Nanobody design against a DUF2642 domain-containing protein from Ammoniphilus

Target, the DUF2642 domain-containing protein (possibly a single domain of it): MLAYKSFLDPLVKNHPTLTIHLKDKSVTGDLYNTSANQVVLLVHGGEYHFEVIPYSEIQHIDFRE

Starting nanobody, numbered sequentially rather than by an antibody scheme: QVQLQESGGGLVQAGGSLRLSCTTSGRTSRLVVLSWFRQAPGEEREFVGAISTYSGVTYYADSVKGRFTISRDNAKNTFYLQMNSLKTEDTAVYYCAAALRLAPLSPPENYNYWGQGTQVTVSS

The two are predicted to dock like this:
Amino acid sequence: MLAYKSFLDPLVKNHPTLTIHLKDKSVTGDLYNTSANQVVLLVHGGEYHFEVIPYSEIQHIDFRE
Amino acid sequence: QVQLQESGGGLVQAGGSLRLSCTTSGRTSRLVVLSWFRQAPGEEREFVGAISTYSGVTYYADSVKGRFTISRDNAKNTFYLQMNSLKTEDTAVYYCAAALRLAPLSPPENYNYWGQGTQVTVSS
């Protein structure tokens, strides 16, 4: 049972930083947007970019300060 | 480091209502999901419903939608399961659980902390 859109949608306004864990990697960024089948993070570091992650690829999500 | 304790179980007639409580204590600030599970004799623990600690959004198993409601009182570090229109098949030990991460809600293995359980018995 995947409830990611339901739990993330209300948080988009706050742009919380979260880490999304996939099978072989993790992505840390600010929650930018959600859609029916995917989430978009704004990833910072040396360069800012968007990562688009399908819910079906997510193993779990950590919320970080 | 987090302790959960259920209360409010008991015997109730079919069609009746009962409210369970789960008090959380310890390092609760990092909890992301609070959930209820139940286990009938001879069966595996079954997901009942969950609430996000961040937004208060709730999610329910199909078997309880429209009859059960989860809520929380952050000032009391307590969340609740309001059970209405109870059926004999709702008879089970009910557990509260808490997770440090957002993951699929149904697998019990995605939850880090568990209460001891409280018995709910629905008679016909």
């Amino acid at each position: 049972m995947l409830a990611y859109k339901s739990f993330l949608d209300p948080l988009v306004k706050n742009h919380p930083t979260l880490t999304i864990h996939l099978k072989d990697k993790s992505v840390t960024g600010d929650l930018y947007n959600t859609s029916a089948n995917q989430v978009v993070l704004l990833v910072h570091g040396g360069e800012y970019h968007f990562e688009v992650i399908p819910y079906s690829e997510i193993q779990h999500i950590d919320f970080r300060e | 480091q987090v302790q959960l304790q259920e209360s409010g179980g008991g015997l109730v007639q079919a069609g009746g209502s009962l409210r369970l409580s789960c008090t959380t204590s310890g390092r609760t600030s990092r909890l992301v999901v609070l959930s209820w599970f139940r286990q009938a004799p001879g069966e595996e623990r079954e997901f009942v419903g969950a609430i996000s600690t961040y937004s208060g959004v709730t999610y329910y198993a199909d078997s309880v939608k429209g009859r059960f409601t989860i809520s929380r009182d952050n000032a009391k570090n307590t969340f609740y399961l309001q059970m209405n229109s109870l059926k004999t098949e709702d008879t089970a030990v009910y557990y509260c659980a808490a997770a440090l991460r957002l993951a699929p809600l149904s697998p019990p293995e995605n939850y880090n902390y568990w209460g001891q359980g409280t018995q709910v018995t629905v008679s016909s």

All structures and binding outcomes here are computed predictions, not measurements.

Step 1. The A103T replacement is predicted to severely compromise affinity for the target. In the starting design, which is the first reference, A103 of CDR3 rests against target H60. With threonine, no reliable complex is modelled, possibly because a larger, branched side chain does not fit where the methyl group sits. The reference keeps alanine.

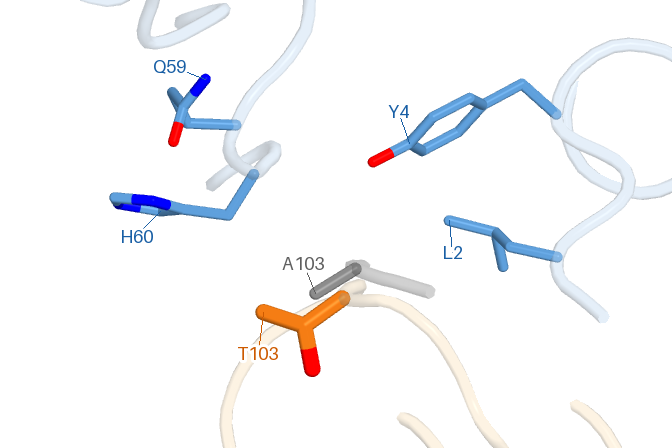
A103T with target L2, Y4, Q59 and H60; in close-ups the old side chain is gray, the new one orange and the target's residues blue. Only one of the repeated predictions is pictured each time, with dashes for its possible hydrogen bonds; some don't hold up in repeat predictions, and the text doesn't count them.

Step 2. Were the binder to take on I51T, the expected result would be essentially no change in binding. I51 in CDR2 only grazes target F7, and threonine does the same, which suggests that this side chain contributes little to the interface. The replacement is not carried forward.

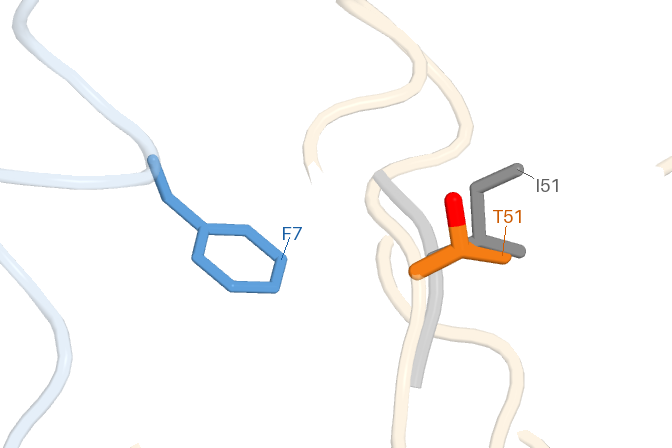
I51T beside target F7.

Step 3. Our model suggests that Y59R enhances recognition of the target. Y59 in CDR2 lies against target M1 and A3. Arginine keeps those contacts, reaches target F7 and hydrogen-bonds to target S6. Elsewhere, binder L105 gains packing against target M1 and binder S106 hydrogen-bonds to the M1 backbone, while binder R101 loses its salt bridge to target D62. Arginine plausibly suits this patch because its long stem can cover nonpolar groups while its tip engages the serine. This design becomes the reference.

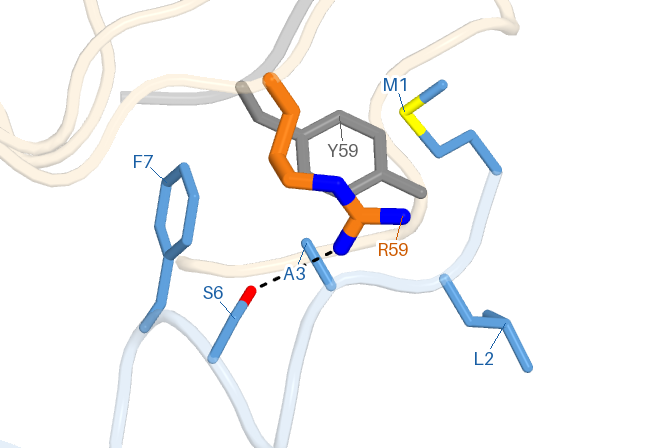
Y59R with target M1, L2, A3, S6 and F7.

Step 4. If you make R101I in this binder, predicted binding to the target drops sharply. R101 in CDR3 lies against target H60 and hydrogen-bonds to it, whereas the isoleucine variant cannot be placed on the target with confidence. One possible cause is shape: isoleucine branches right next to the backbone, which may be awkward at this point in the loop. The reference is unchanged.

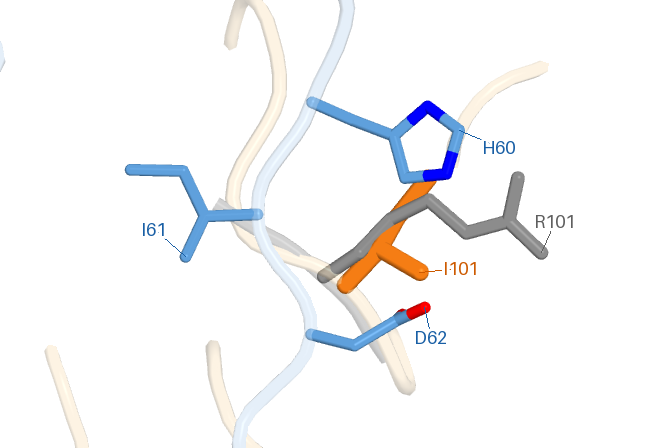
R101I near target H60, I61 and D62.

Step 5. Predicted annotation for L102G: strongly affinity-reducing. L102 in CDR3 nestles among target Y4, F7, L8, I61 and F63, and its backbone hydrogen-bonds to that of I61. The glycine variant has no dependable binding mode. Removing the side chain probably leaves this hydrophobic pocket empty, and the added flexibility may also loosen the backbone pairing. Leucine stays.

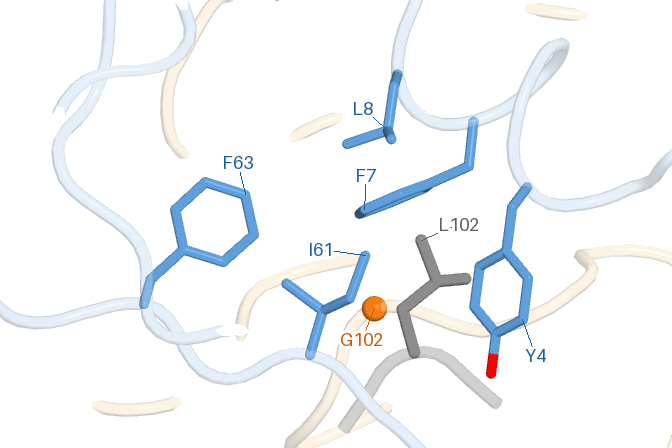
L102G among target Y4, F7, L8, I61 and F63.

Step 6. The R30N replacement greatly weakens modelled affinity for the target. R30 in CDR1 sits close to target R64, so a neutral residue might be expected to relieve repulsion between like charges. Yet the asparagine variant yields no convincing complex, and the contacts do not explain the loss. The reference retains R30.

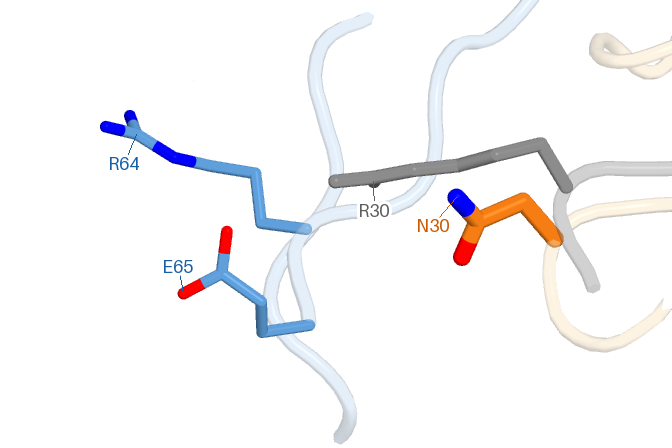
R30N near target R64 and E65.

Step 7. Were the binder to take on L105I, the predicted result would be a large loss of binding. L105 in CDR3 touches target M1, A3 and F7 and forms a main-chain hydrogen bond with M1. With isoleucine, the binder's placement becomes uncertain. The two side chains are equal in size and similarly hydrophobic, so the site appears to depend on leucine's particular shape. The replacement is dropped.

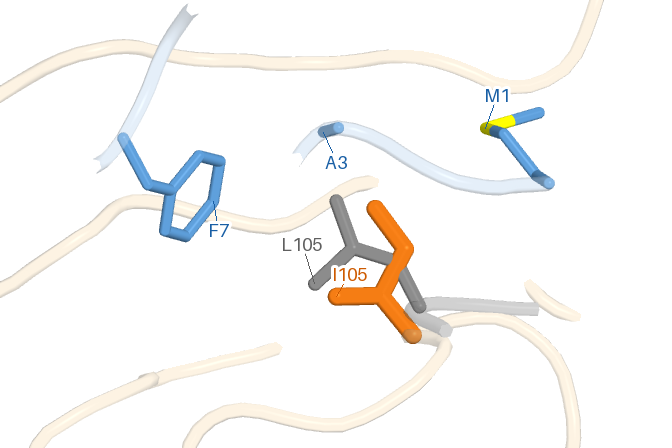
L105I with target M1, A3 and F7.

Step 8. Our model suggests that Y54S has little effect on recognition of the target. Y54 in CDR2 leans on target L11 and F63, while serine only brushes L11. The salt bridge between binder R101 and target D62 also returns. Either the ring contributes little or the regained bridge offsets its loss; this step cannot tell these apart. The reference keeps tyrosine.

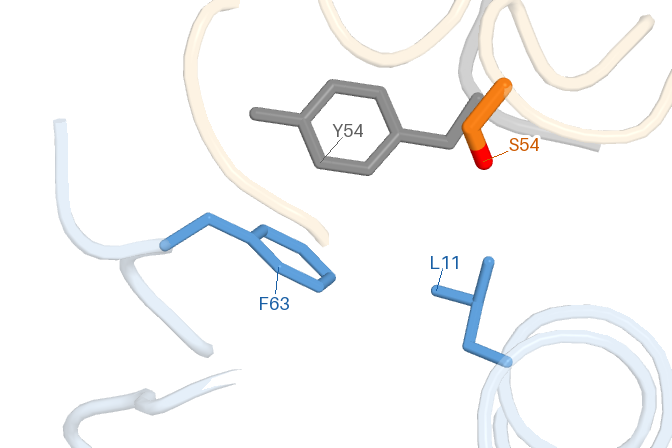
Y54S beside target L11 and F63.

Step 9. If you make S52Q in this binder, computed binding goes down steeply. The small S52 in CDR2 sits directly against target F7, and no well-defined complex emerges with glutamine. A likely reading is that there is too little room beside the aromatic ring for a longer side chain. Serine is retained.

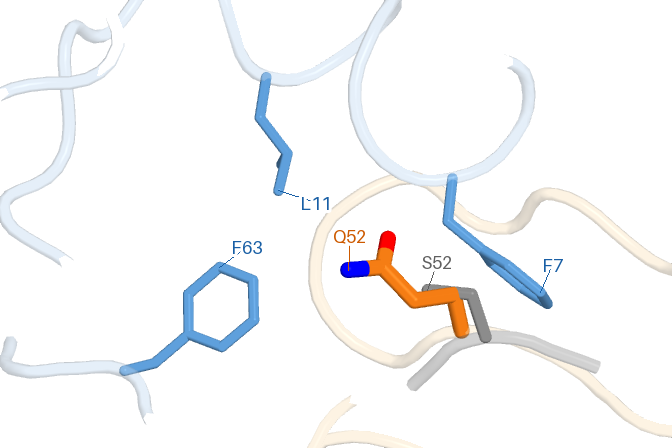
S52Q with target F7, L11 and F63.

Step 10. Predicted annotation for S52M: strongly affinity-reducing. Methionine is usually a good partner for an aromatic ring, but in place of the serine that touches target F7 it leaves the binder without a trustworthy docked position. A nonpolar replacement fares as poorly as polar glutamine, which points to size rather than polarity as the problem. The reference stands.

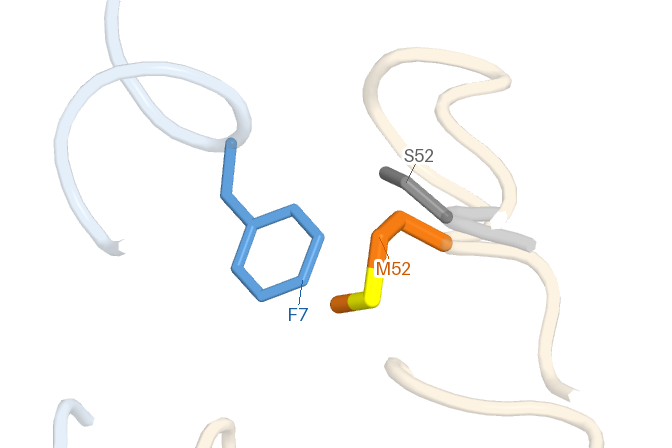
S52M beside target F7.

Step 11. The P104D replacement is predicted to greatly boost affinity for the target. P104 in CDR3 contacts only target L2. Aspartate preserves that contact, also lies against target M1 and hydrogen-bonds to the M1 backbone. The gain may come from giving the start of the target chain a polar partner, which proline's ring cannot provide, and releasing proline's constraint on the loop could also help. This design, carrying Y59R and P104D, becomes the reference.

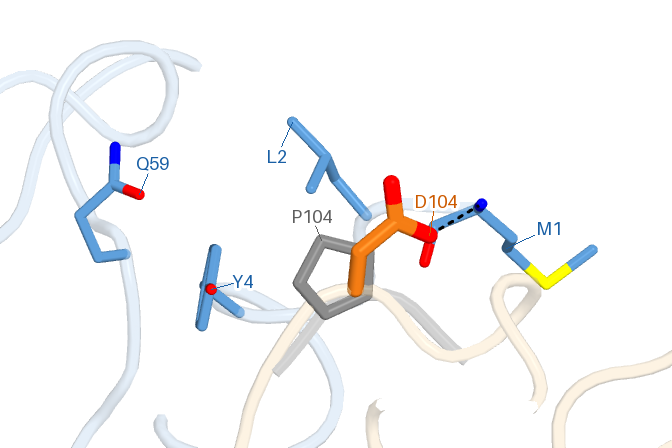
P104D with target M1, L2, Y4 and Q59.

Step 12. Were the binder to take on R101L, the modelled result would be an improvement in binding. In the current reference, R101 rests against target H60 and D62, with a hydrogen bond to the former and a salt bridge to the latter. Leucine gives up the polar interactions but still packs against both residues, so a charge seems unnecessary here. The contrast with isoleucine in step 4 may reflect leucine's branch lying farther from the backbone, although isoleucine was tried before P104D was present. R101L joins Y59R and P104D in the reference.

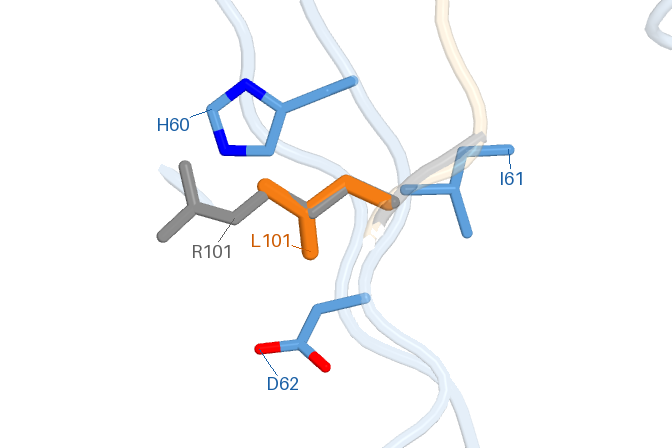
R101L near target H60, I61 and D62.

Step 13. Our model suggests that L105M seriously hinders recognition of the target. Binder L105 still covers target M1, A3 and F7 and pairs with the M1 backbone, while the methionine variant has no reliable bound arrangement. Methionine is hydrophobic too, but longer and more flexible, so this again suggests a need for leucine's shape. The reference keeps L105.

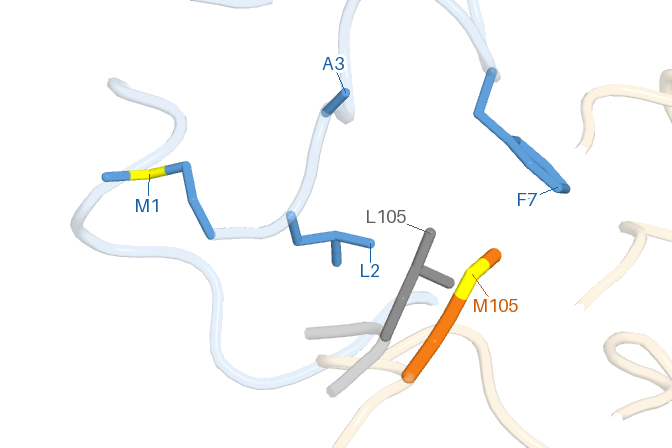
L105M with target M1, L2, A3 and F7.

Step 14. If you make S52N in this binder, binding is expected to fall a long way. Asparagine is a more modest enlargement than glutamine or methionine, yet it too gives no credible complex. The space between binder position 52 and target F7 apparently takes little more than a serine. The replacement is not adopted.

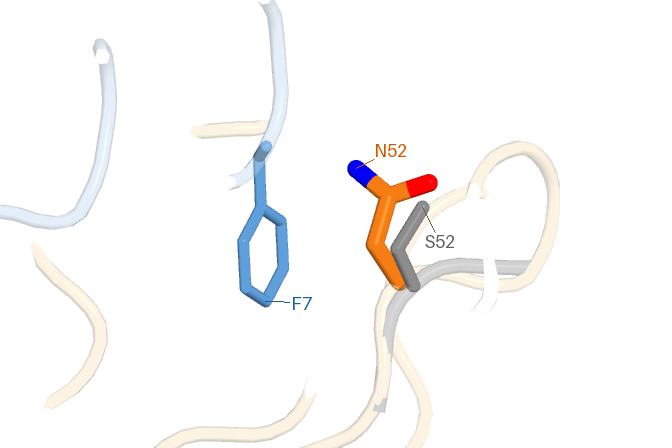
S52N beside target F7, with the variant laid onto the earlier design's pose.

Step 15. Predicted annotation for V57L: strongly affinity-reducing. V57 in CDR2 sits against target S6 and F7, and with leucine the model cannot settle how the binder docks. Leucine keeps the hydrophobic character but reaches farther, so it may crowd the target helix where CDR2 already fits closely. Valine stays.

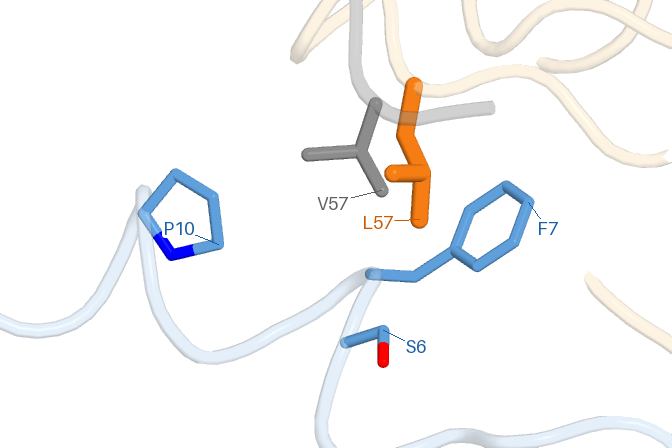
V57L with target S6, F7 and P10.

Step 16. The Y54V replacement leaves predicted affinity for the target about the same. Valine keeps tyrosine's contact with target L11 but loses the one with F63. Nearby, binder S55 gains a hydrogen bond to the backbone of target F7 and a contact with L11, and binder V57 now touches target P10. Together with step 8, this suggests that the interface can adjust to a smaller residue at position 54 without profiting from it. The reference is unchanged.

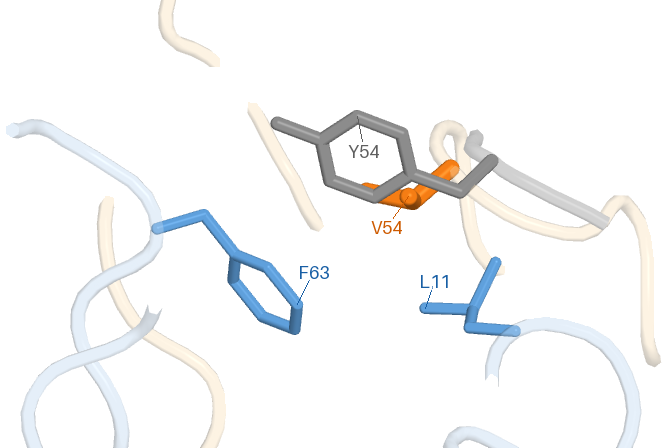
Y54V beside target L11 and F63.

Step 17. Were the binder to take on L105F, the computed result would be a major loss of binding. Where leucine fits against target M1, A3 and F7, phenylalanine produces no dependable complex. Its rigid ring probably matches the site no better than isoleucine or methionine does, and a poor fit could also disturb the backbone hydrogen bond to M1. Leucine is retained.

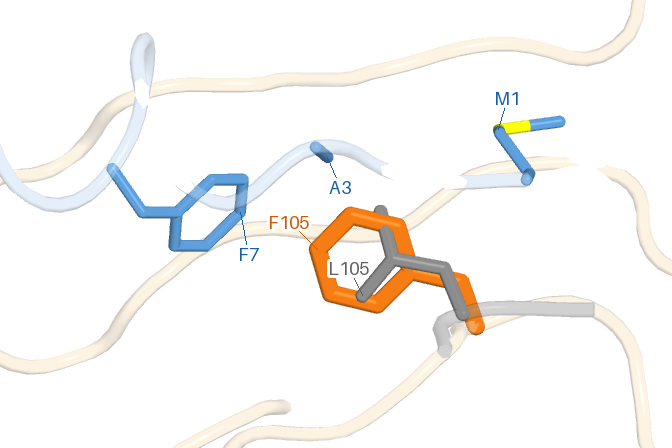
L105F with target M1, A3 and F7.

The best design overall is the reference from step 12, carrying Y59R, R101L and P104D. It is predicted to bind far better than the starting nanobody, and its interface is modelled with confidence.

Final sequence: QVQLQESGGGLVQAGGSLRLSCTTSGRTSRLVVLSWFRQAPGEEREFVGAISTYSGVTRYADSVKGRFTISRDNAKNTFYLQMNSLKTEDTAVYYCAAALLLADLSPPENYNYWGQGTQVTVSS

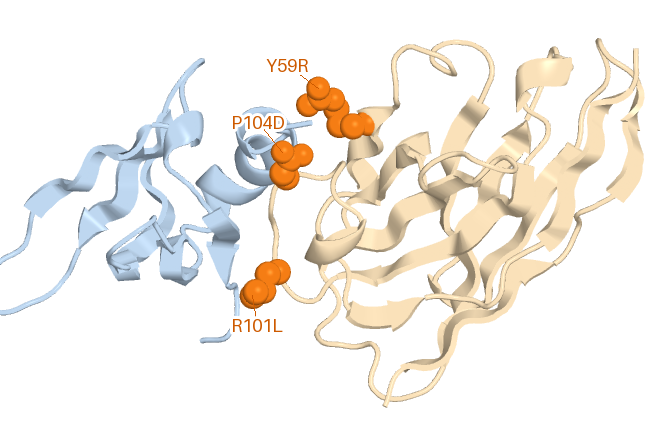
The whole final complex, with the target pale blue, the binder pale orange and the side chains that differ from the start as orange spheres.

The predictions favor a binder whose CDR3 spans the target's N-terminal region and the strand around H60 to D62. Leucine at binder position 102 fills the hydrophobic pocket of target Y4, F7, L8, I61 and F63, and leucine at 105 covers target M1, A3 and F7. Both also hydrogen-bond to the target backbone. Around them, the preferred binder residues are leucine at 101 against target H60 and D62, a small alanine at 103, and aspartate at 104, which joins binder S106 in bonding to the backbone of target M1. Because the target sequence may be only one domain, the contacts at its N-terminus could differ in the full protein.

In CDR2, the predictions favor compact residues against the target helix, serine at 52 and valine at 57, with arginine at 59 to combine packing with a hydrogen bond to target S6. Binder positions 51 and 54 tolerate the smaller residues tried but gain nothing from them. In CDR1, arginine at 30 is preferred to asparagine, for reasons that remain unclear.

The predictions argue against enlarging binder positions 52, 57 or 103, removing the side chain at 102, or exchanging L105 even for another hydrophobic residue. Isoleucine at 101 is also disfavored in the one background tried. Across this interface, a side chain's size and branching appear to matter at least as much as its hydrophobicity.